# Substitutions in a minibinder against aldoketomutase

Target, aldoketomutase: MSSELIHTCYRIVEIDRSVAFYGALGFEEVHRMSLPDGATNVFMGLPGDGARLELTYNPGVESYDVGSGYGHIAVTTGDLDSALADLAEQGITPEKPPYTVSDGGSRICFVRDPDDYRIELIERG

Starting minibinder: SEFEKLADFLVNGEAKKWLDEHLKFMKKQYGPNLTKRDFARMLYDKFTSKGYTVAQVIEMFRKMLRQ

Folding the sequences together gives this model.
Amino acid sequence: MSSELIHTCYRIVEIDRSVAFYGALGFEEVHRMSLPDGATNVFMGLPGDGARLELTYNPGVESYDVGSGYGHIAVTTGDLDSALADLAEQGITPEKPPYTVSDGGSRICFVRDPDDYRIELIERG
Amino acid sequence: SEFEKLADFLVNGEAKKWLDEHLKFMKKQYGPNLTKRDFARMLYDKFTSKGYTVAQVIEMFRKMLRQ
């Protein structure tokens, strides 16, 4: 039996905007759990992949410091232009226009989610 | 013990329906052998690490469940 990375957790300020952001990247809400202290855990996953992203809302928190040590997660998309168009409707643009890391390679770009978590998008398709 | 009080409240008591509602997903994430008592331990550890007493956790659950 091999180990598996199950999920990573991001603390978020507002649920609906984060769900919309990851929705544009193809994530779907798998489960949501309201806790008695007013917190909410929203679990998101790509189709067929399980709930690998946990979004934690804590009432009363207006911002989080991501810190200098966080890099990013990387996700694939089958249609980078469509994903970026959906994000643009949310007021989100990539750090740079999509680019190819080598001749014949995948197009990539970096975006930041509404809480400043950096996401690498890699087009495969 | 304080853990046993919370576990009874969650597994056999007033929060049983809430616990059961989330158990299937918790088994999916943490393994099919995760028991209701394991789930209760996770909640106990989560809230006591935040400084809540078991009595406070039970009262917070009661308030949430009344809605």

Every structure and binding outcome described here comes from computation, not from experiment.

Mutant 1. Q29->H changes a glutamine in binder helix 2 that hydrogen-bonds to target H7 and the backbone of target A51. Computed binding goes up sharply, and this mutant becomes the parent sequence. The histidine keeps a hydrogen bond to H7 and lies against target I6, H7 and A51. Elsewhere, binder F39 gains contact with target M33, while binder F25 loses target A51. A flat, polar ring probably suits these target loops because it offers a packing surface as well as a hydrogen bond.

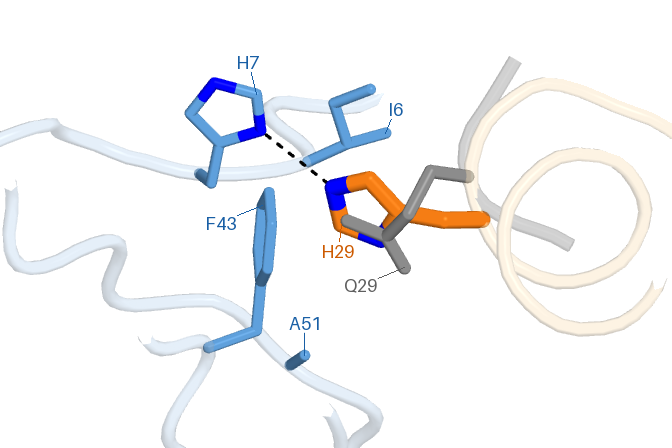
Q29->H is shown with target I6, H7, F43 and A51, with the old side chain in gray, the new one in orange and target residues in blue. Only one of the repeated predictions is pictured each time, with dashes for its possible hydrogen bonds; the text counts only contacts that most of the models share.

Mutant 2. W18->R/F25->L replaces two aromatic residues in helix 2. W18 covers target M33 and L35 and hydrogen-bonds to the S34 backbone, while F25 rests on target V30, H31 and F43. Predicted binding is far weaker. The model cannot place this binder reliably, so there are no new contacts to interpret. Losing broad rings from the target's strands is a plausible cause, but the two effects cannot be separated.

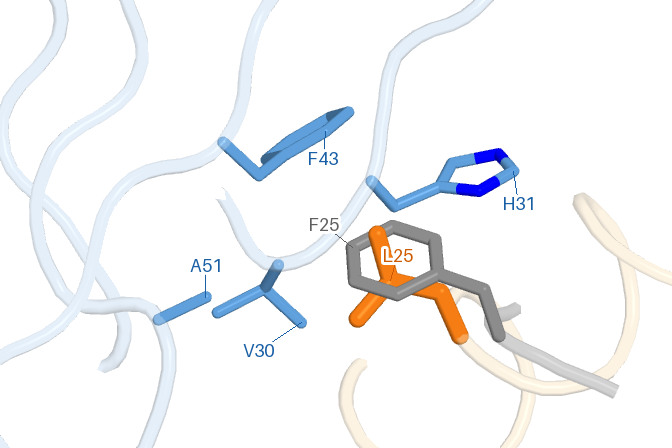
F25->L is shown with target V30, H31, F43 and A51.

Mutant 3. W18->K/F47->V replaces the same tryptophan over target M33 and L35, along with a helix 3 phenylalanine that meets target P36 and D37. The modelled interface deteriorates severely. K18 finds no lasting partner, and V47 touches target L35 instead of the P36 and D37 loop. Binder Y52 gains a hydrogen bond to target D37, but this and other new contacts apparently cannot replace the lost aromatic packing.

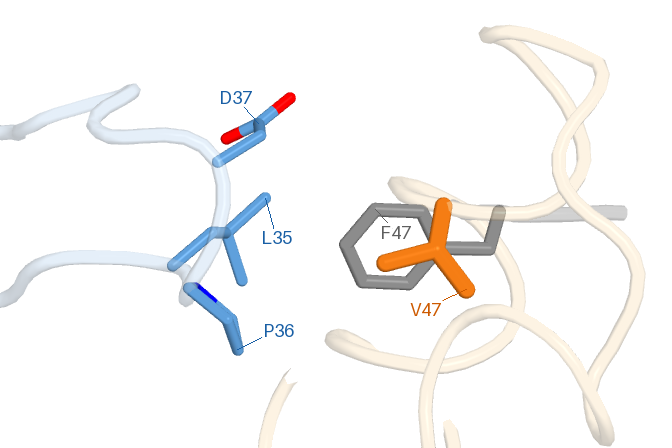
F47->V is shown with target L35, P36 and D37.

Mutant 4. A55->E puts a negative charge at a helix 4 position that makes no consistent contact with the target. Computed binding is essentially unchanged, and the parent sequence keeps its alanine. The glutamate does not engage the target either, which likely explains why it matters so little.

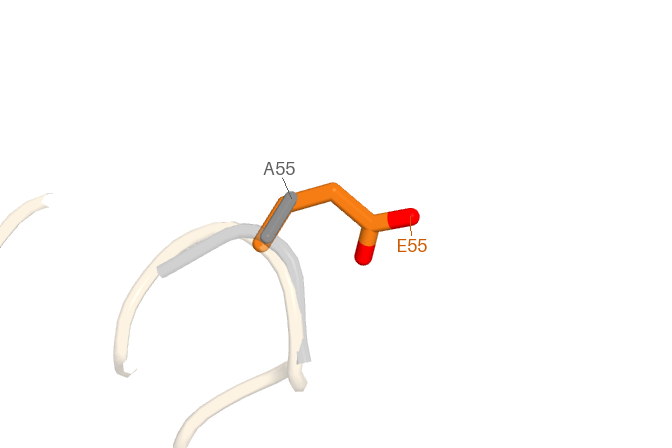
A55->E is shown, with no target residue near enough to draw.

Mutant 5. F39->Y adds a hydroxyl to a helix 3 ring that sits against target M33. By the model, this mutant is much less likely to bind. The tyrosine still touches M33, but binder Y30 loses target H7 and binder K46 loses target L35, while binder F25 regains target A51. Burying a hydroxyl without a partner is costly, and it may disturb the packing here, although the contacts do not fully explain so large an effect.

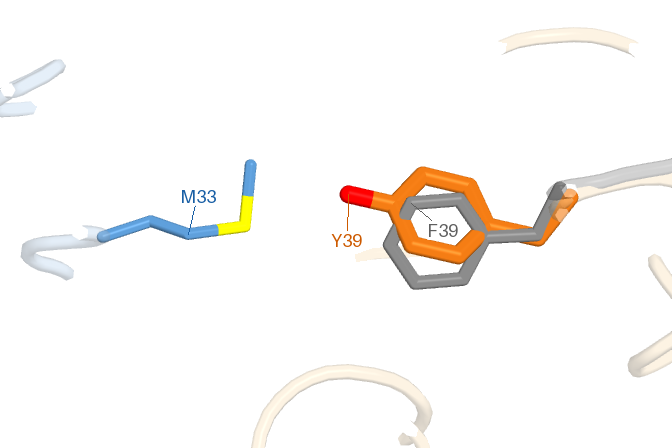
F39->Y is shown with target M33.

Mutant 6. F25->N/K50->Y alters the ring lying on target V30, H31 and F43, and a helix 3 lysine that forms a salt bridge with target D37. Computed binding goes down steeply. No trustworthy arrangement of the complex emerges. On chemical grounds, a small polar asparagine is a poor stand-in for phenylalanine, and a neutral tyrosine cannot form the salt bridge. Either loss could be responsible.

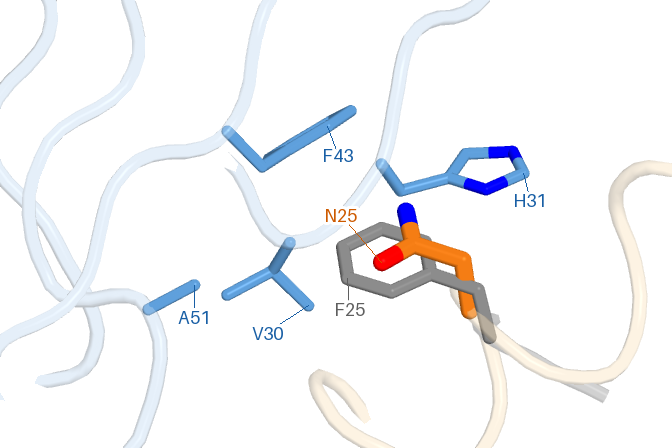
F25->N is shown with target V30, H31, F43 and A51.

Mutant 7. F47->Y adds a hydroxyl to the helix 3 ring beside target P36 and D37. Predicted binding stays about level, and the substitution is not kept. Y47 preserves that packing and adds a hydrogen bond to D37, while binder K46 loses target L35. Unlike position 39, this site offers a polar partner, which may be why tyrosine is tolerated. A new hydrogen bond need not be a net gain, since it often replaces one with water.

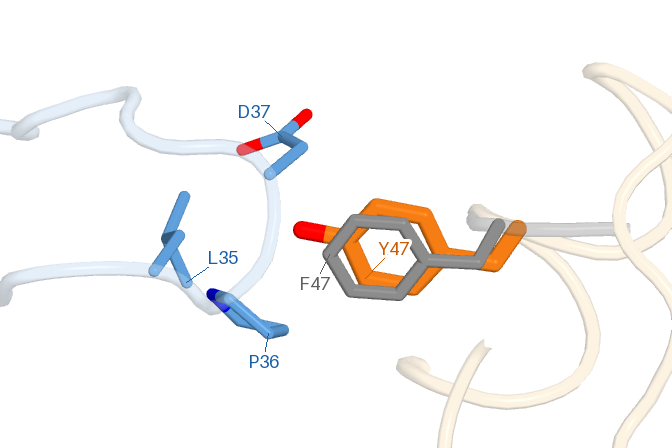
F47->Y is shown with target L35, P36 and D37.

Mutant 8. M60->Y exchanges a helix 4 methionine that lies along target P36 and D37. The substitution is expected to hurt binding. The tyrosine reaches P36 but no longer D37, suggesting that a flexible chain follows this loop better than a rigid ring does.

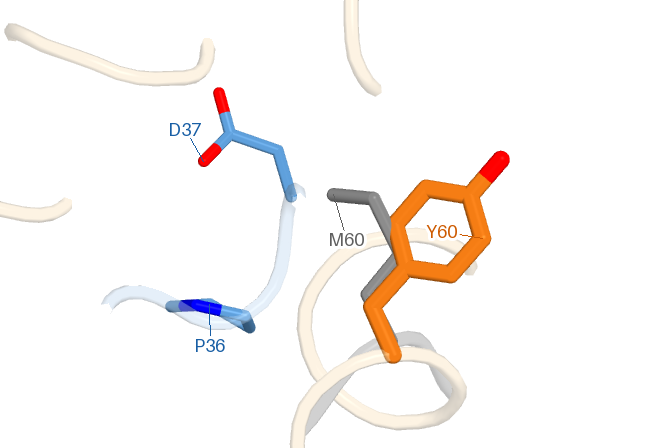
M60->Y is shown with target P36 and D37.

Mutant 9. W18->H/M26->E changes two helix 2 residues that touch target M33, with W18 also reaching target S34 and L35. Predicted binding is much weaker. H18 retains M33 and the S34 backbone hydrogen bond but loses L35, and E26 has no stable contact. Binder H29 also lets go of target H7, and a new salt bridge from binder K46 to target D37 does not compensate. A smaller ring and a charged side chain probably cover this hydrophobic patch poorly.

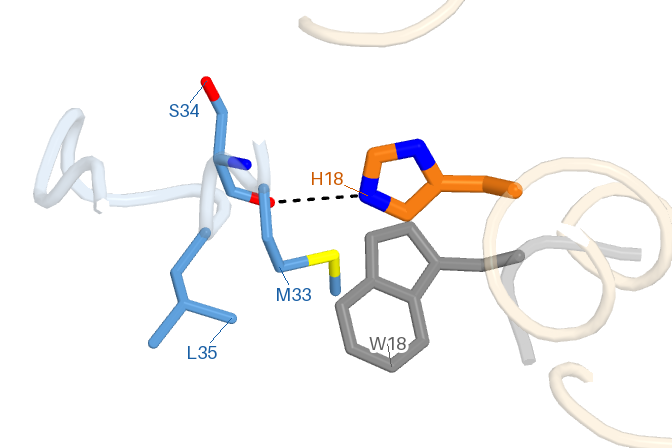
W18->H is shown with target M33, S34 and L35.

Mutant 10. S1->G removes the side chain of the binder's first residue, which has no regular partner on the target. The modelled interface is about as good as before, so the parent sequence stands. Glycine likewise makes no lasting contact, consistent with a chain end outside the interface.

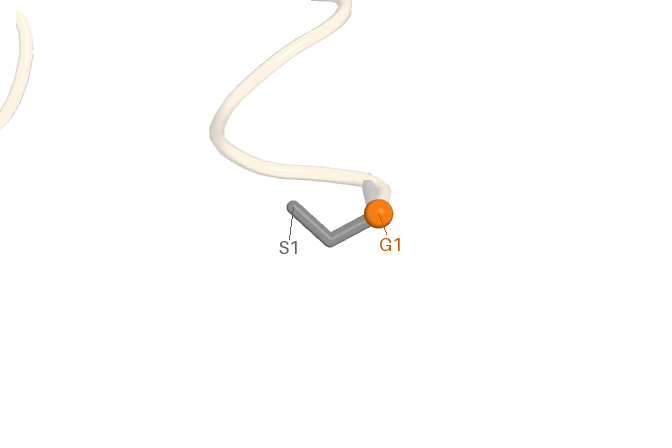
S1->G is shown, with no target residue near enough to draw.

Mutant 11. M26->L/L43->A changes the methionine against target M33 and a helix 3 leucine that only grazes target L35. Computed binding goes down. L26 still meets M33, but A43 holds no contact, binder W18 and K46 both lose L35, and W18 loses its hydrogen bond to target S34. L43 may support its neighbours around L35, although the branched leucine at position 26 could also shift them.

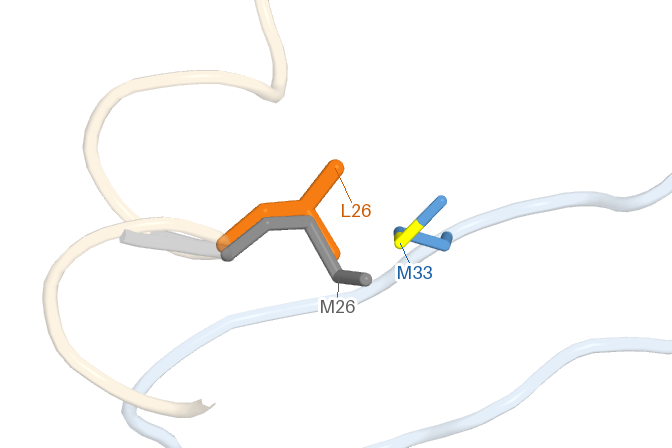
M26->L is shown with target M33.

Mutant 12. D20->E lengthens an acidic side chain in helix 2 that has no persistent target contact. Predicted binding hardly moves, and the aspartate is retained. The glutamate carries the same charge and also stays clear of the target, so the interface probably sees little difference.

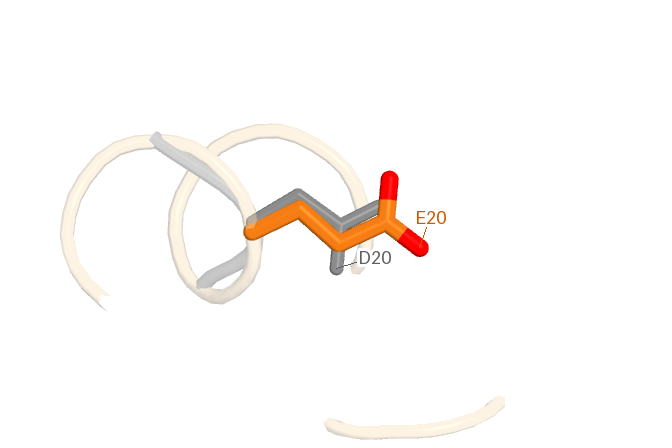
D20->E is shown, with no target residue near enough to draw.

Mutant 13. K46->T shortens a helix 3 residue that leans on target L35. The change is expected neither to help nor to hurt, and it is not carried forward. Threonine gives up the L35 contact, which suggests that the lysine's packing contributes little.

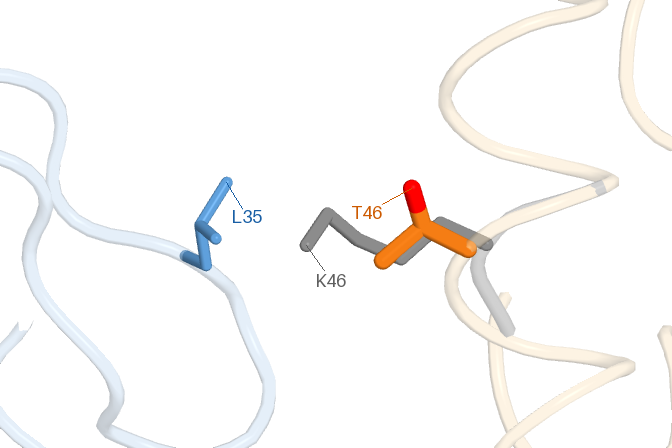
K46->T is shown with target L35.

Mutant 14. E21->D/F25->I alters a helix 2 glutamate that brushes target H31, and the phenylalanine on target V30, H31 and F43. The modelled interface deteriorates greatly. D21 still skims H31, whereas I25 keeps H31 and F43 but loses V30. Binder M26, H29 and Y30 also lose target M33, A51 and I6, respectively. Branched isoleucine probably cannot span the strands as a flat ring does, though a contribution from D21 cannot be excluded.

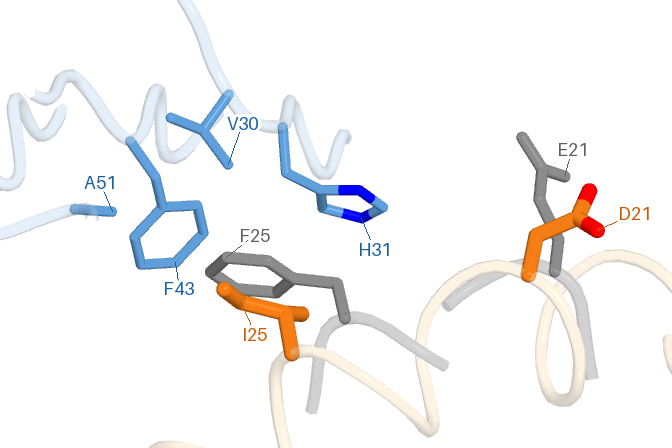
E21->D/F25->I is shown with target V30, H31, F43 and A51.

Mutant 15. E21->K/K46->Y reverses the charge of the residue brushing target H31 and replaces the lysine on target L35. Predicted binding is stronger, and both substitutions join H29 in the parent sequence. Y46 lies against target L35 and D37 and hydrogen-bonds to D37, while K21 remains at the fringe of H31. Binder H29 gains target F43, though binder W18 loses its bond to target S34 and binder M26 leaves target M33. Tyrosine's mix of packing and hydrogen bonding is a likely explanation, but neither substitution is tested alone.

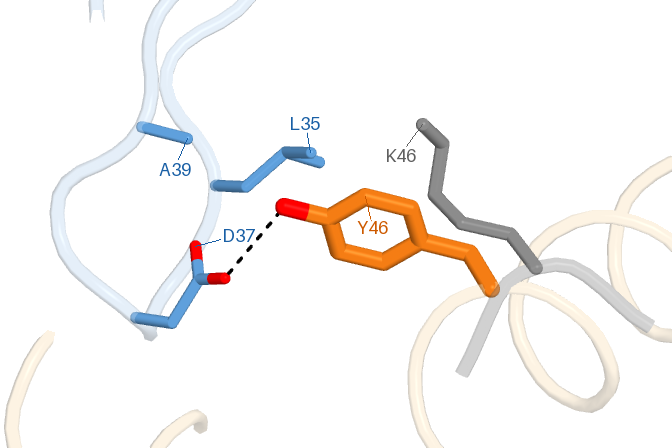
K46->Y is shown with target L35, D37 and A39.

Mutant 16. H29->L/Y46->I puts aliphatic side chains in place of the histidine on target I6, H7, F43 and A51 and the tyrosine on target L35 and D37. The model rates this mutant less likely to bind than the new parent sequence. L29 touches only F43, I46 has no dependable contact, and binder Y30 loses target I6 and H7. The hydrogen bonds from both replaced rings vanish, so hydrophobicity alone seems insufficient at one or both sites.

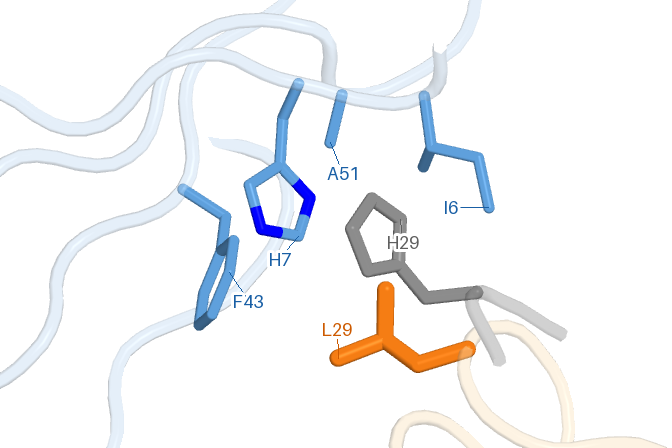
H29->L is shown with target I6, H7, F43 and A51.

Mutant 17. H29->V/M64->F replaces the same histidine, hydrogen-bonded to target H7, and a helix 4 methionine touching target P36. Computed binding goes down, leaving the parent sequence in place. F64 spreads across target S34, L35 and P36, but V29 scarcely reaches target I6 and H7. Binder Y30 loses those same residues, and binder F39 loses target M33. Losses around position 29 may outweigh the wider reach of F64, or the larger ring may itself be disruptive.

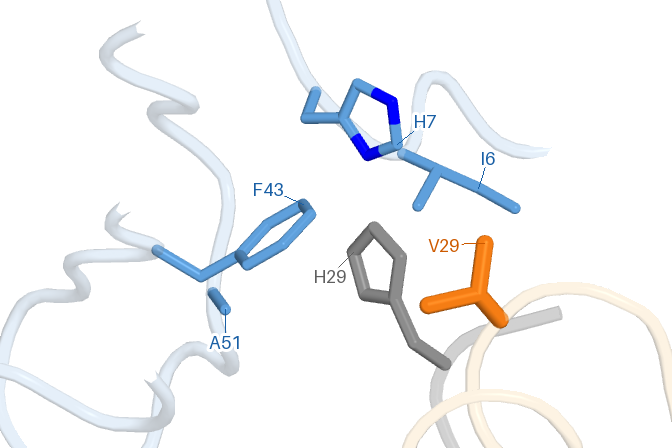
H29->V is shown with target I6, H7, F43 and A51.

The best design overall is mutant 15, which carries E21->K/Q29->H/K46->Y relative to the start. Its predicted binding is far stronger than that of the starting design, and its interface is modelled with confidence.

Final sequence: SEFEKLADFLVNGEAKKWLDKHLKFMKKHYGPNLTKRDFARMLYDYFTSKGYTVAQVIEMFRKMLRQ

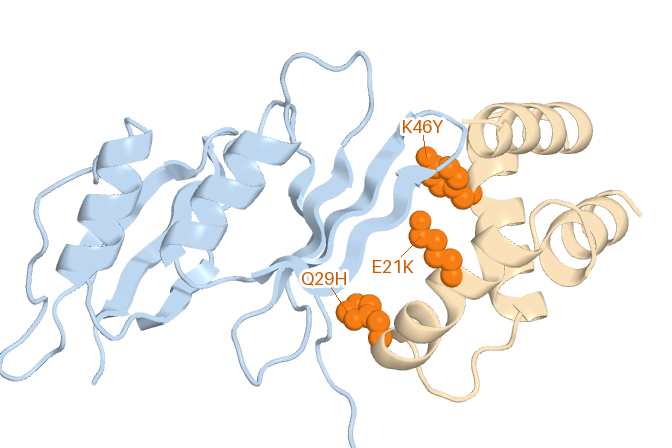
The whole final complex is shown with the target in pale blue, the binder in pale orange and the side chains that differ from the start as orange spheres.

Against this target, the predictions favor broad aromatic side chains over the strands: binder W18 on target M33 and L35, binder F25 on target V30, H31 and F43, and binder F39 on target M33. Binder H22, which is never varied, adds a hydrogen bond to target H31. At the target's loops, they favor rings that both pack and hydrogen-bond. The clearest case is binder H29, which works beside Y30 at target I6 and H7, and binder Y46 probably plays a similar part at target L35 and D37. Binder F47, Y52, M60, F61 and M64 surround the target's P36 and D37 loop, with binder K50 supplying a positive charge opposite D37. Binder position 47 accepts phenylalanine or tyrosine, while position 60 prefers flexible methionine.

The predictions argue against tyrosine at binder positions 39 and 60. On the evidence of paired substitutions only, they also disfavor smaller or charged residues at 18, non-aromatic residues at 25 and aliphatic residues at 29. The substitutions tried outside the interface, at binder positions 1, 20 and 55, make little difference to computed binding.